The target is a bacterial YdhG-like domain-containing protein.

Target sequence: MERVPQSIDDYIVQFPPETQKILQQVRETIKQAAPQAKEVISYKMPAFKQKSILVYFAAYTKHIGFYPTGSGIEAFKQEFENFKWSKGAVQFPISQPMPLGLIARITKFRVEQDSIKK

Starting nanobody, numbered sequentially along the chain: EVQLVESGGGLVQPGGSLTLSCAASGFTDDFVLEAWYRQAPGKKRELVAYIIFEDIIDYMDSVKGRFTISRDNAKNSVYLQMNSLRAEDTAVYYCAKKDEEDLGEEEDDFAYWGQGTLVTVSS

This is the structural model for those sequences.
């Protein structure tokens, strides 16, 4: 992707229809978990922001990348036994049901962290 | 206090290669974004390359295929391998890093900068 998307809608439309459906599910799940967050594009990726960026997400050929920051990964890494993950990222295969409940719980955790402030 | 120190600059001929490195010292939290910028005389500082979340990498168009950004977690260092250097790559190169809190700021508003290392590409 060479140009910077103007919005999450603009980001989503560039993908195949099945991936668009999954991206909308992830987007809606995050929106419901963080109803006060604003949709933004940061580093060419969809993100949700309150005081700070809560989470990013992005689509790849065979997975959705979910980036809830290092603290989000650390708090939930025990639930990633069947996913590829790193210090700041977890991958959710598109070929399997999207773990929307987990995404919601991680997002709510990030909302609470952000509300406490650093 | 976190300090970033670049090294590896120097004089090189067109077509040559250099490897820049940036070491972080002091108390360091996990940085989520690490970038290289450059500034040529009389020009604005421009983003050259970044790595975010240790895995997502992007480059400015003019260096794609010639430069490679990478990091070494054990040394807490980030590198810029510069190949096929051209005269227009002559600049002072700076490393910059953001922690998690800084991601909400403007994309070019980094909390941590190095002092810069000069790269001169000249015959």
């Amino acid at each position: 992707m060479e140009r910077v998307p103007q919005s999450i809608d603009d980001y989503i439309v560039q993908f195949p229809p099945e991936t668009q459906k999954i991206l909308q599910q992830v987007r809606e799940t995050i929106k419901q978990a963080a109803p006060q967050a604003k949709e933004v594009i940061s580093y060419k990726m969809p993100a949700f922001k309150q005081k700070s960026i809560l989470v990013y997400f992005a689509a790849y050929t065979k997975h959705i990348g979910f980036y809830p920051t290092g603290s989000g990964i650390e708090a939930f890494k025990q639930e990633f036994e069947n996913f590829k993950w790193s210090k700041g990222a977890v991958q959710f295969p598109i070929s399997q049901p999207m773990p929307l409940g987990l995404i919601a719980r991680i997002t709510k955790f990030r909302v609470e962290q952000d509300s406490i402030k650093k | 206090e976190v300090q970033l120190v670049e090294s590896g600059g120097g004089l090189v001929q067109p077509g040559g290669s250099l490897t820049l490195s940036c070491a972080a010292s002091g108390f360091t939290d996990d940085f989520v974004l690490e970038a290289w910028y450059r500034q040529a005389p009389g020009k604005k500082r421009e983003l050259v390359a970044y790595i975010i979340f240790e895995d997502i990498i992007d480059y400015m168009d003019s260096v794609k295929g010639r430069f490679t950004i990478s990091r070494d977690n054990a040394k807490n260092s980030v590198y810029l391998q510069m190949n096929s250097l051209r005269a227009e790559d002559t600049a002072v190169y700076y490393c910059a890093k953001k922690d998690e809190e800084d991601l909400g700021e403007e994309e070019d508003d980094f909390a941590y900068w190095g002092q810069g290392t000069l790269v001169t590409v000249s015959s």

All structures and binding outcomes described here are computed, and none has been measured.

Looking at L103F, in the binder's CDR3, the predicted binding verdict is neutral, so the starting design remains the reference, the best design so far. Leucine rests against target I53, whereas phenylalanine lies against target Y43 and Y56. Other contacts shift too, with binder F53 leaving target Y56, so gains and losses may cancel.

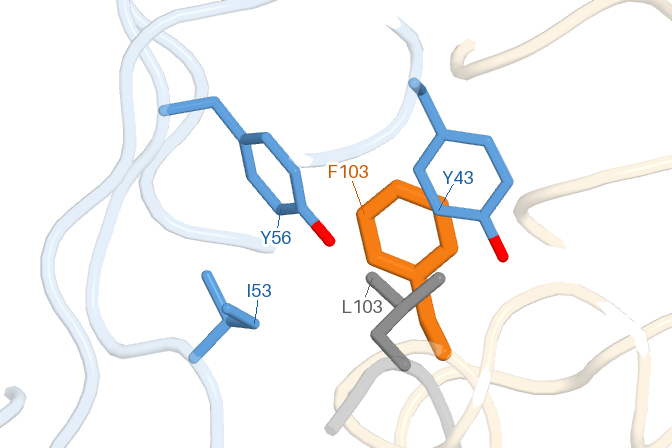
Binder swap L103F, with the old side chain in gray, the new one in orange, and target Y43, I53 and Y56 in blue. The close-ups each come from a single predicted structure, whose polar contacts are dashed; a bond that most other predictions lack is treated as absent in the text.

The next round concerns E100D, also in CDR3: predicted binding holds, and the reference stays. Glutamate hydrogen-bonds to target T69 and S71 and leans on T69. The shorter aspartate bonds to the backbone of target G70 instead, apparently an even trade.

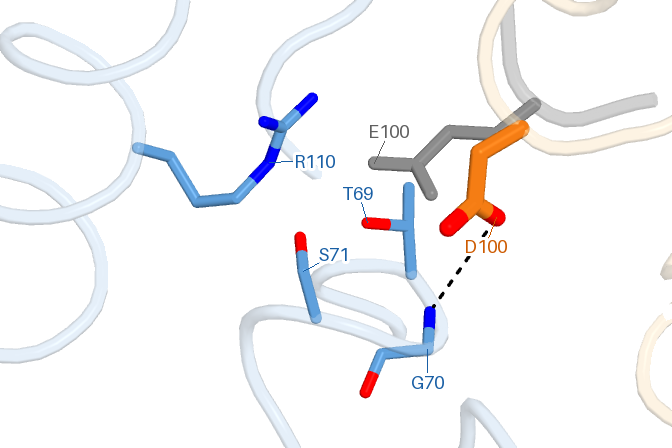
Binder swap E100D beside target T69, G70 and S71.

G104A in CDR3, modelled against the target: no clear effect, and the swap is not kept. The backbone hydrogen bond to target K49 survives, and the added methyl group fits, with alanine touching target S52 to no evident benefit.

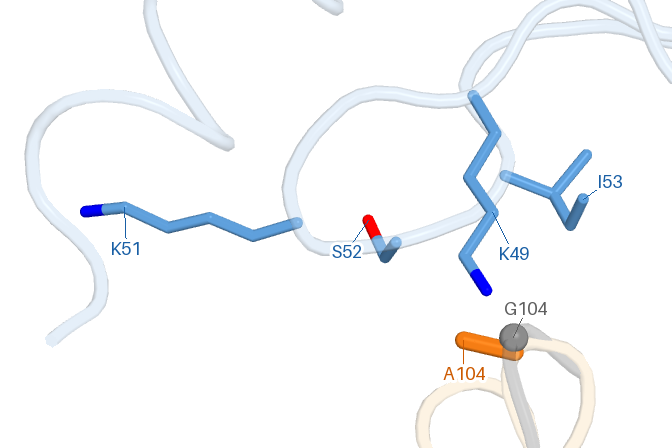
Binder swap G104A beside target K49, S52 and I53.

Looking at F53H, in CDR2, the predicted verdict is strongly unfavorable, and F53 stays. Phenylalanine sits against target M45, Y56 and Y67, while the histidine variant cannot be placed reliably on the target. A smaller, more polar ring probably suits this methionine and tyrosine surface poorly.

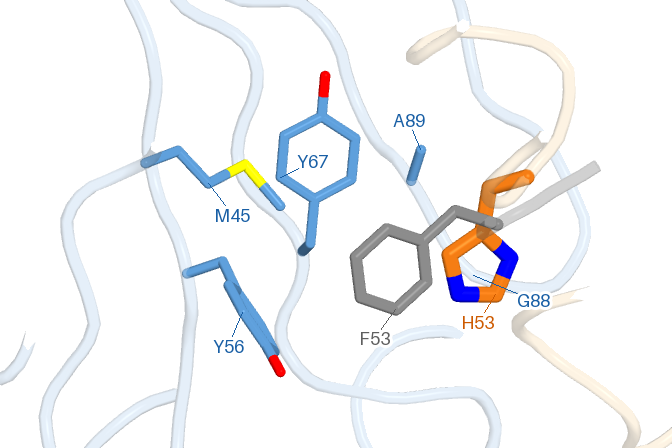
Binder swap F53H beside target M45, Y56 and Y67.

For D58Y, in CDR2, computed binding holds, leaving the reference unchanged. Aspartate forms a salt bridge with target K44, and tyrosine lies against the same lysine. Either the packing makes up for the lost charge pair, or that pair contributes little.

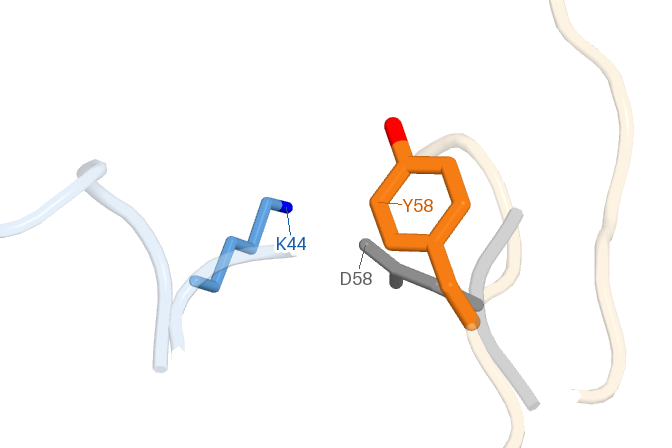
Binder swap D58Y beside target K44.

F53I against the target: strongly unfavorable in the prediction, and discarded. No dependable binding arrangement emerges to replace the one in which phenylalanine meets target M45, Y56 and Y67. Isoleucine is also hydrophobic, which suggests that size and shape matter here as well.

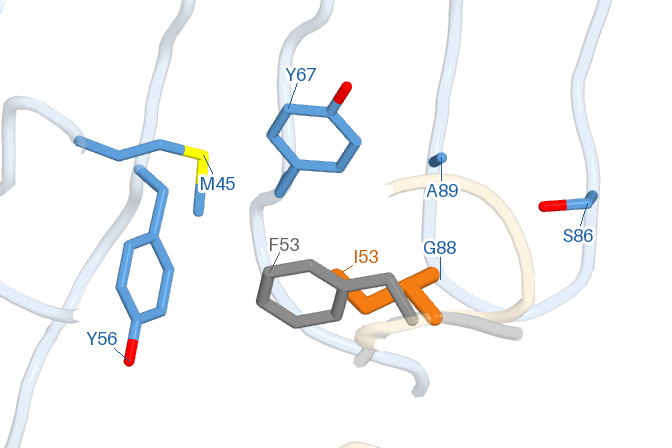
Binder swap F53I beside target M45, Y56 and Y67.

Looking at I52R, in CDR2, the modelled verdict is strongly unfavorable, and I52 is retained. Isoleucine contacts target Y43, but with arginine the binder's placement becomes uncertain. A long, charged side chain may be hard to bury beside this aromatic residue.

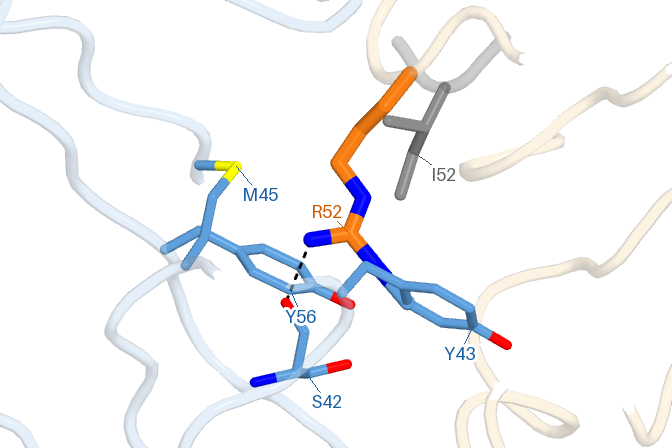
Binder swap I52R beside target Y43, M45 and Y56.

This round concerns I52F: predicted binding holds, and the reference stands. Phenylalanine keeps the contact with target Y43 and also reaches M45 and Y56, while binder Y50 loses its own contact with Y43. The position seems to accept a larger hydrophobic group without profiting from it.

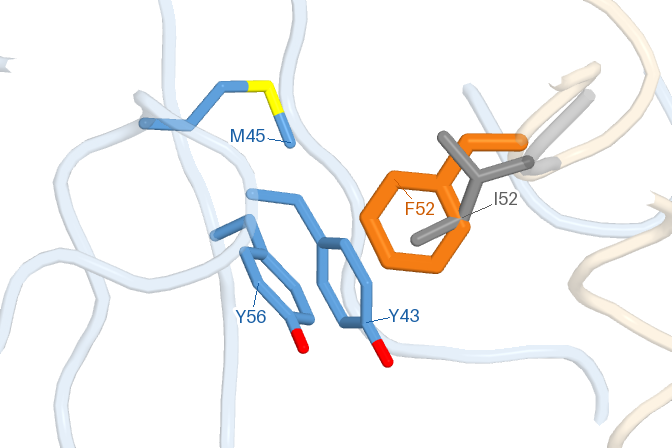
Binder swap I52F beside target Y43, M45 and Y56.

Y50R in CDR2, modelled against the target: favorable, and this design becomes the reference. Arginine lies against target Y43 as tyrosine did, and the differences appear elsewhere. Binder D55 gains a hydrogen bond to target Y67, and the backbones of binder D29 and F53 bond to target K87 and S86, respectively. Binder D58 loses its salt bridge to target K44, and binder G104 its bond to target K49. The benefit may come from this resettling of the interface, though no single contact explains it.

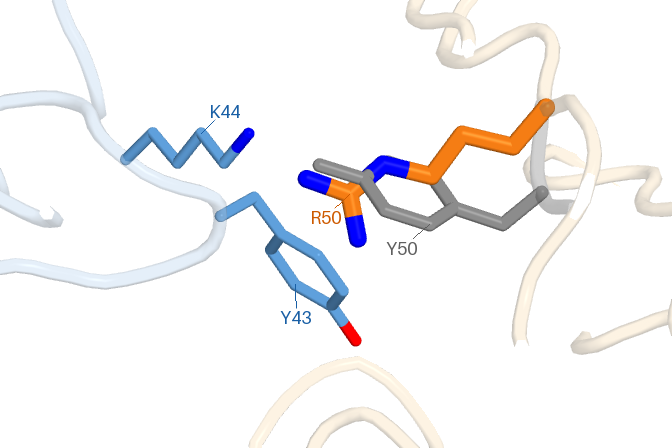
Binder swap Y50R beside target Y43 and K44.

Looking at D55E, in CDR2, the predicted verdict is favorable, and the reference now carries Y50R/D55E. Aspartate hydrogen-bonds to target Y67 and Q91 and touches Y67 and A89. Glutamate keeps those bonds, adds another to target H63, and rests against Y60 and Y67. Its extra methylene probably carries the carboxylate further into this cluster of polar side chains.

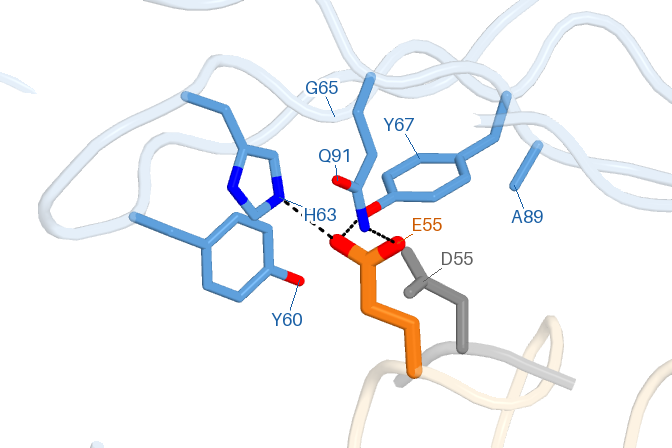
Binder swap D55E beside target Y60, H63, Y67 and Q91.

With R50K, computed binding worsens, so R50 stays. Arginine lies against target Y43, whereas lysine finds no lasting partner, although binder D58 regains its salt bridge with target K44. Positive charge alone seems insufficient, and the flat guanidinium group may be the better match for the target's tyrosine.

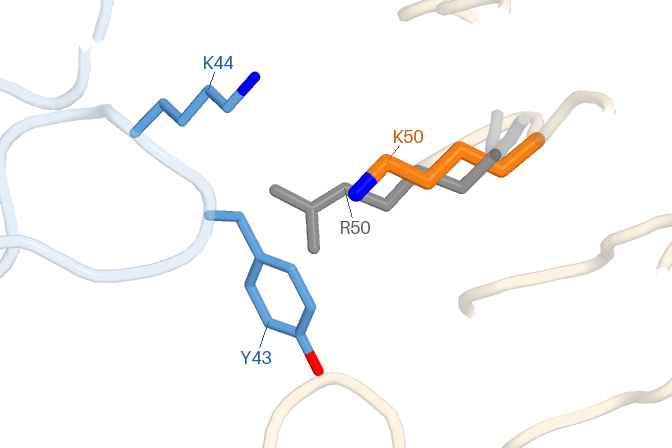
Binder swap R50K beside target Y43 and K44.

E107D in CDR3, against the target: predicted to be unfavorable, and not carried forward. Glutamate touches target Y43 and hydrogen-bonds to its backbone, while aspartate makes no persistent contact, presumably for lack of reach. Neighboring binder E106 takes over these interactions, but that apparently does not make up the loss.

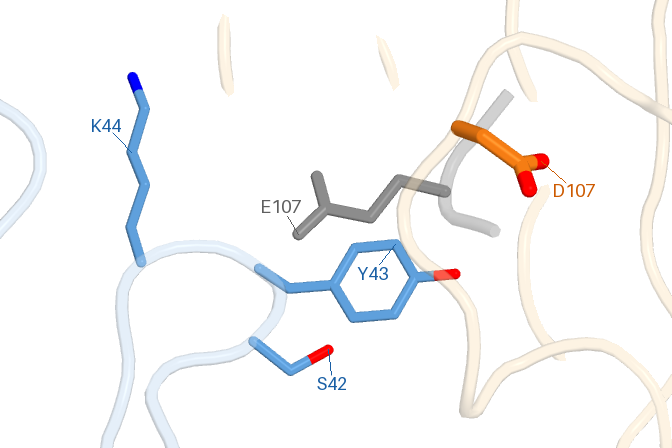
Binder swap E107D beside target S42, Y43 and K44.

Looking at F53L, the modelled verdict is unfavorable, and the swap is dropped. In the current reference, phenylalanine contacts target Y67, G88 and A89. Leucine keeps Y67 and G88 but loses A89, so it probably fills the site less fully than the ring does.

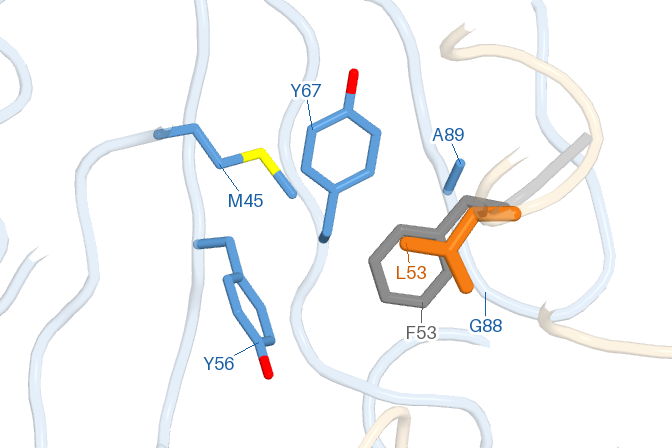
Binder swap F53L beside target Y67, G88 and A89.

The next round concerns D30A, in CDR1: predicted binding worsens, and D30 is kept. Aspartate only grazes target K87 in the reference, and alanine has no stable contact with the target. So slight a contact hardly explains the result, though longer-range attraction to the lysine may contribute.

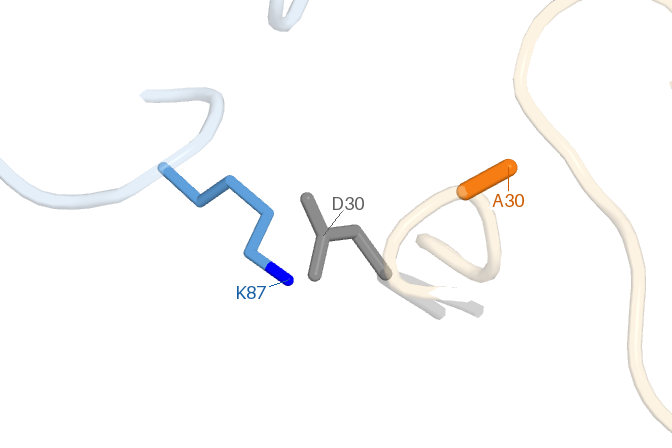
Binder swap D30A beside target K87.

I56N in CDR2, modelled against the target: strongly favorable, making Y50R/D55E/I56N the reference. Isoleucine sits against target M45 and Y67. Asparagine stays against M45 and hydrogen-bonds to target Y60. Binder I52 and F53 now reach M45 too, and binder R50 gains a bond to the backbone of target Y43. The smaller amide plausibly supplies a partner for the Y60 hydroxyl while letting its neighbors settle around the methionine.

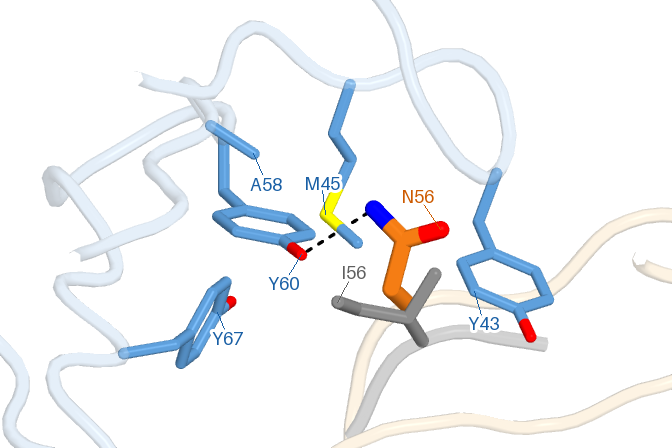
Binder swap I56N beside target M45, Y60 and Y67.

Looking at E55D, the computed verdict is unfavorable, and E55 remains. Aspartate still hydrogen-bonds to target H63, Y67 and Q91, but its packing shifts from H63 to Q91, and binder I52 loses target M45. As in the earlier comparison of these acids, the longer one does better, perhaps because it reaches its partners without pulling the loop out of place.

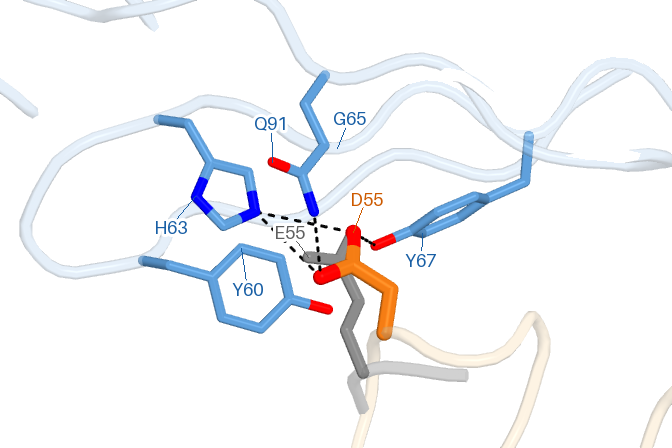
Binder swap E55D beside target Y60, H63, Y67 and Q91.

For F53V, predicted binding worsens sharply, and the reference is unchanged. Phenylalanine here contacts target M45, Y56 and Y67, while valine touches only A89. Binder I52 and N56 also lose target M45, and binder E55 no longer packs against target Y67. The small, branched side chain seems unable to fill the site or support the surrounding CDR2 contacts.

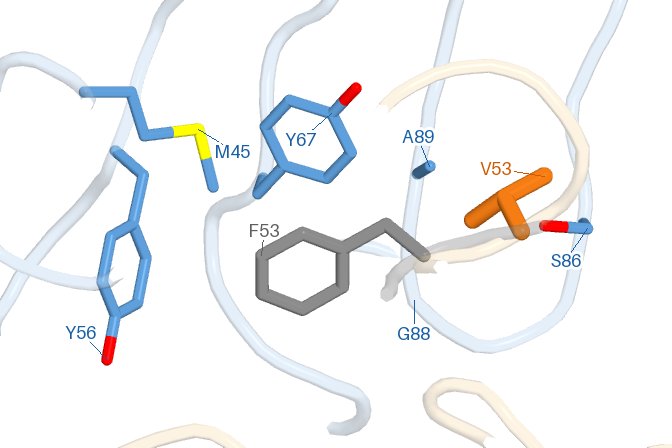
Binder swap F53V beside target M45, Y56, Y67 and A89.

The best design overall is Y50R/D55E/I56N, with all its swaps in CDR2. It is predicted to bind far better than the starting nanobody, and its interface is modelled with confidence.

Final sequence: EVQLVESGGGLVQPGGSLTLSCAASGFTDDFVLEAWYRQAPGKKRELVARIIFEENIDYMDSVKGRFTISRDNAKNSVYLQMNSLRAEDTAVYYCAKKDEEDLGEEEDDFAYWGQGTLVTVSS

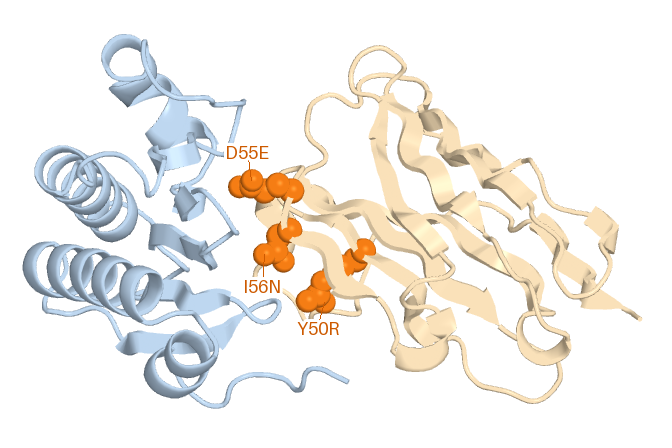
The whole final complex, with the target in pale blue, the binder in pale orange, and the side chains changed by Y50R/D55E/I56N as orange spheres.

The predictions favor a binder that covers target Y43, M45, Y56 and Y67 with hydrophobic side chains and surrounds them with polar groups of the right reach. At the center, binder position 53 does best with phenylalanine, and position 52 accepts isoleucine or phenylalanine. Beside them, glutamate is favored at 55, bonding to target H63, Y67 and Q91, and asparagine at 56, bonding to target Y60. Target Y43 is best served by arginine at binder position 50 and glutamate at 107, which both touch it and bond to its backbone. Binder L33 and K98 also contact it but are untested. Aspartate is preferred to alanine at binder position 30, for reasons the contacts leave unclear.

The swaps tried at binder positions 58, 100, 103 and 104 change contacts without changing predicted binding much, so a new contact is not in itself a gain. The predictions argue most strongly against histidine, isoleucine or valine at 53 and arginine at 52. They also disfavor leucine at 53, lysine in place of arginine at 50, and shortening the glutamate at 55 or 107 to aspartate.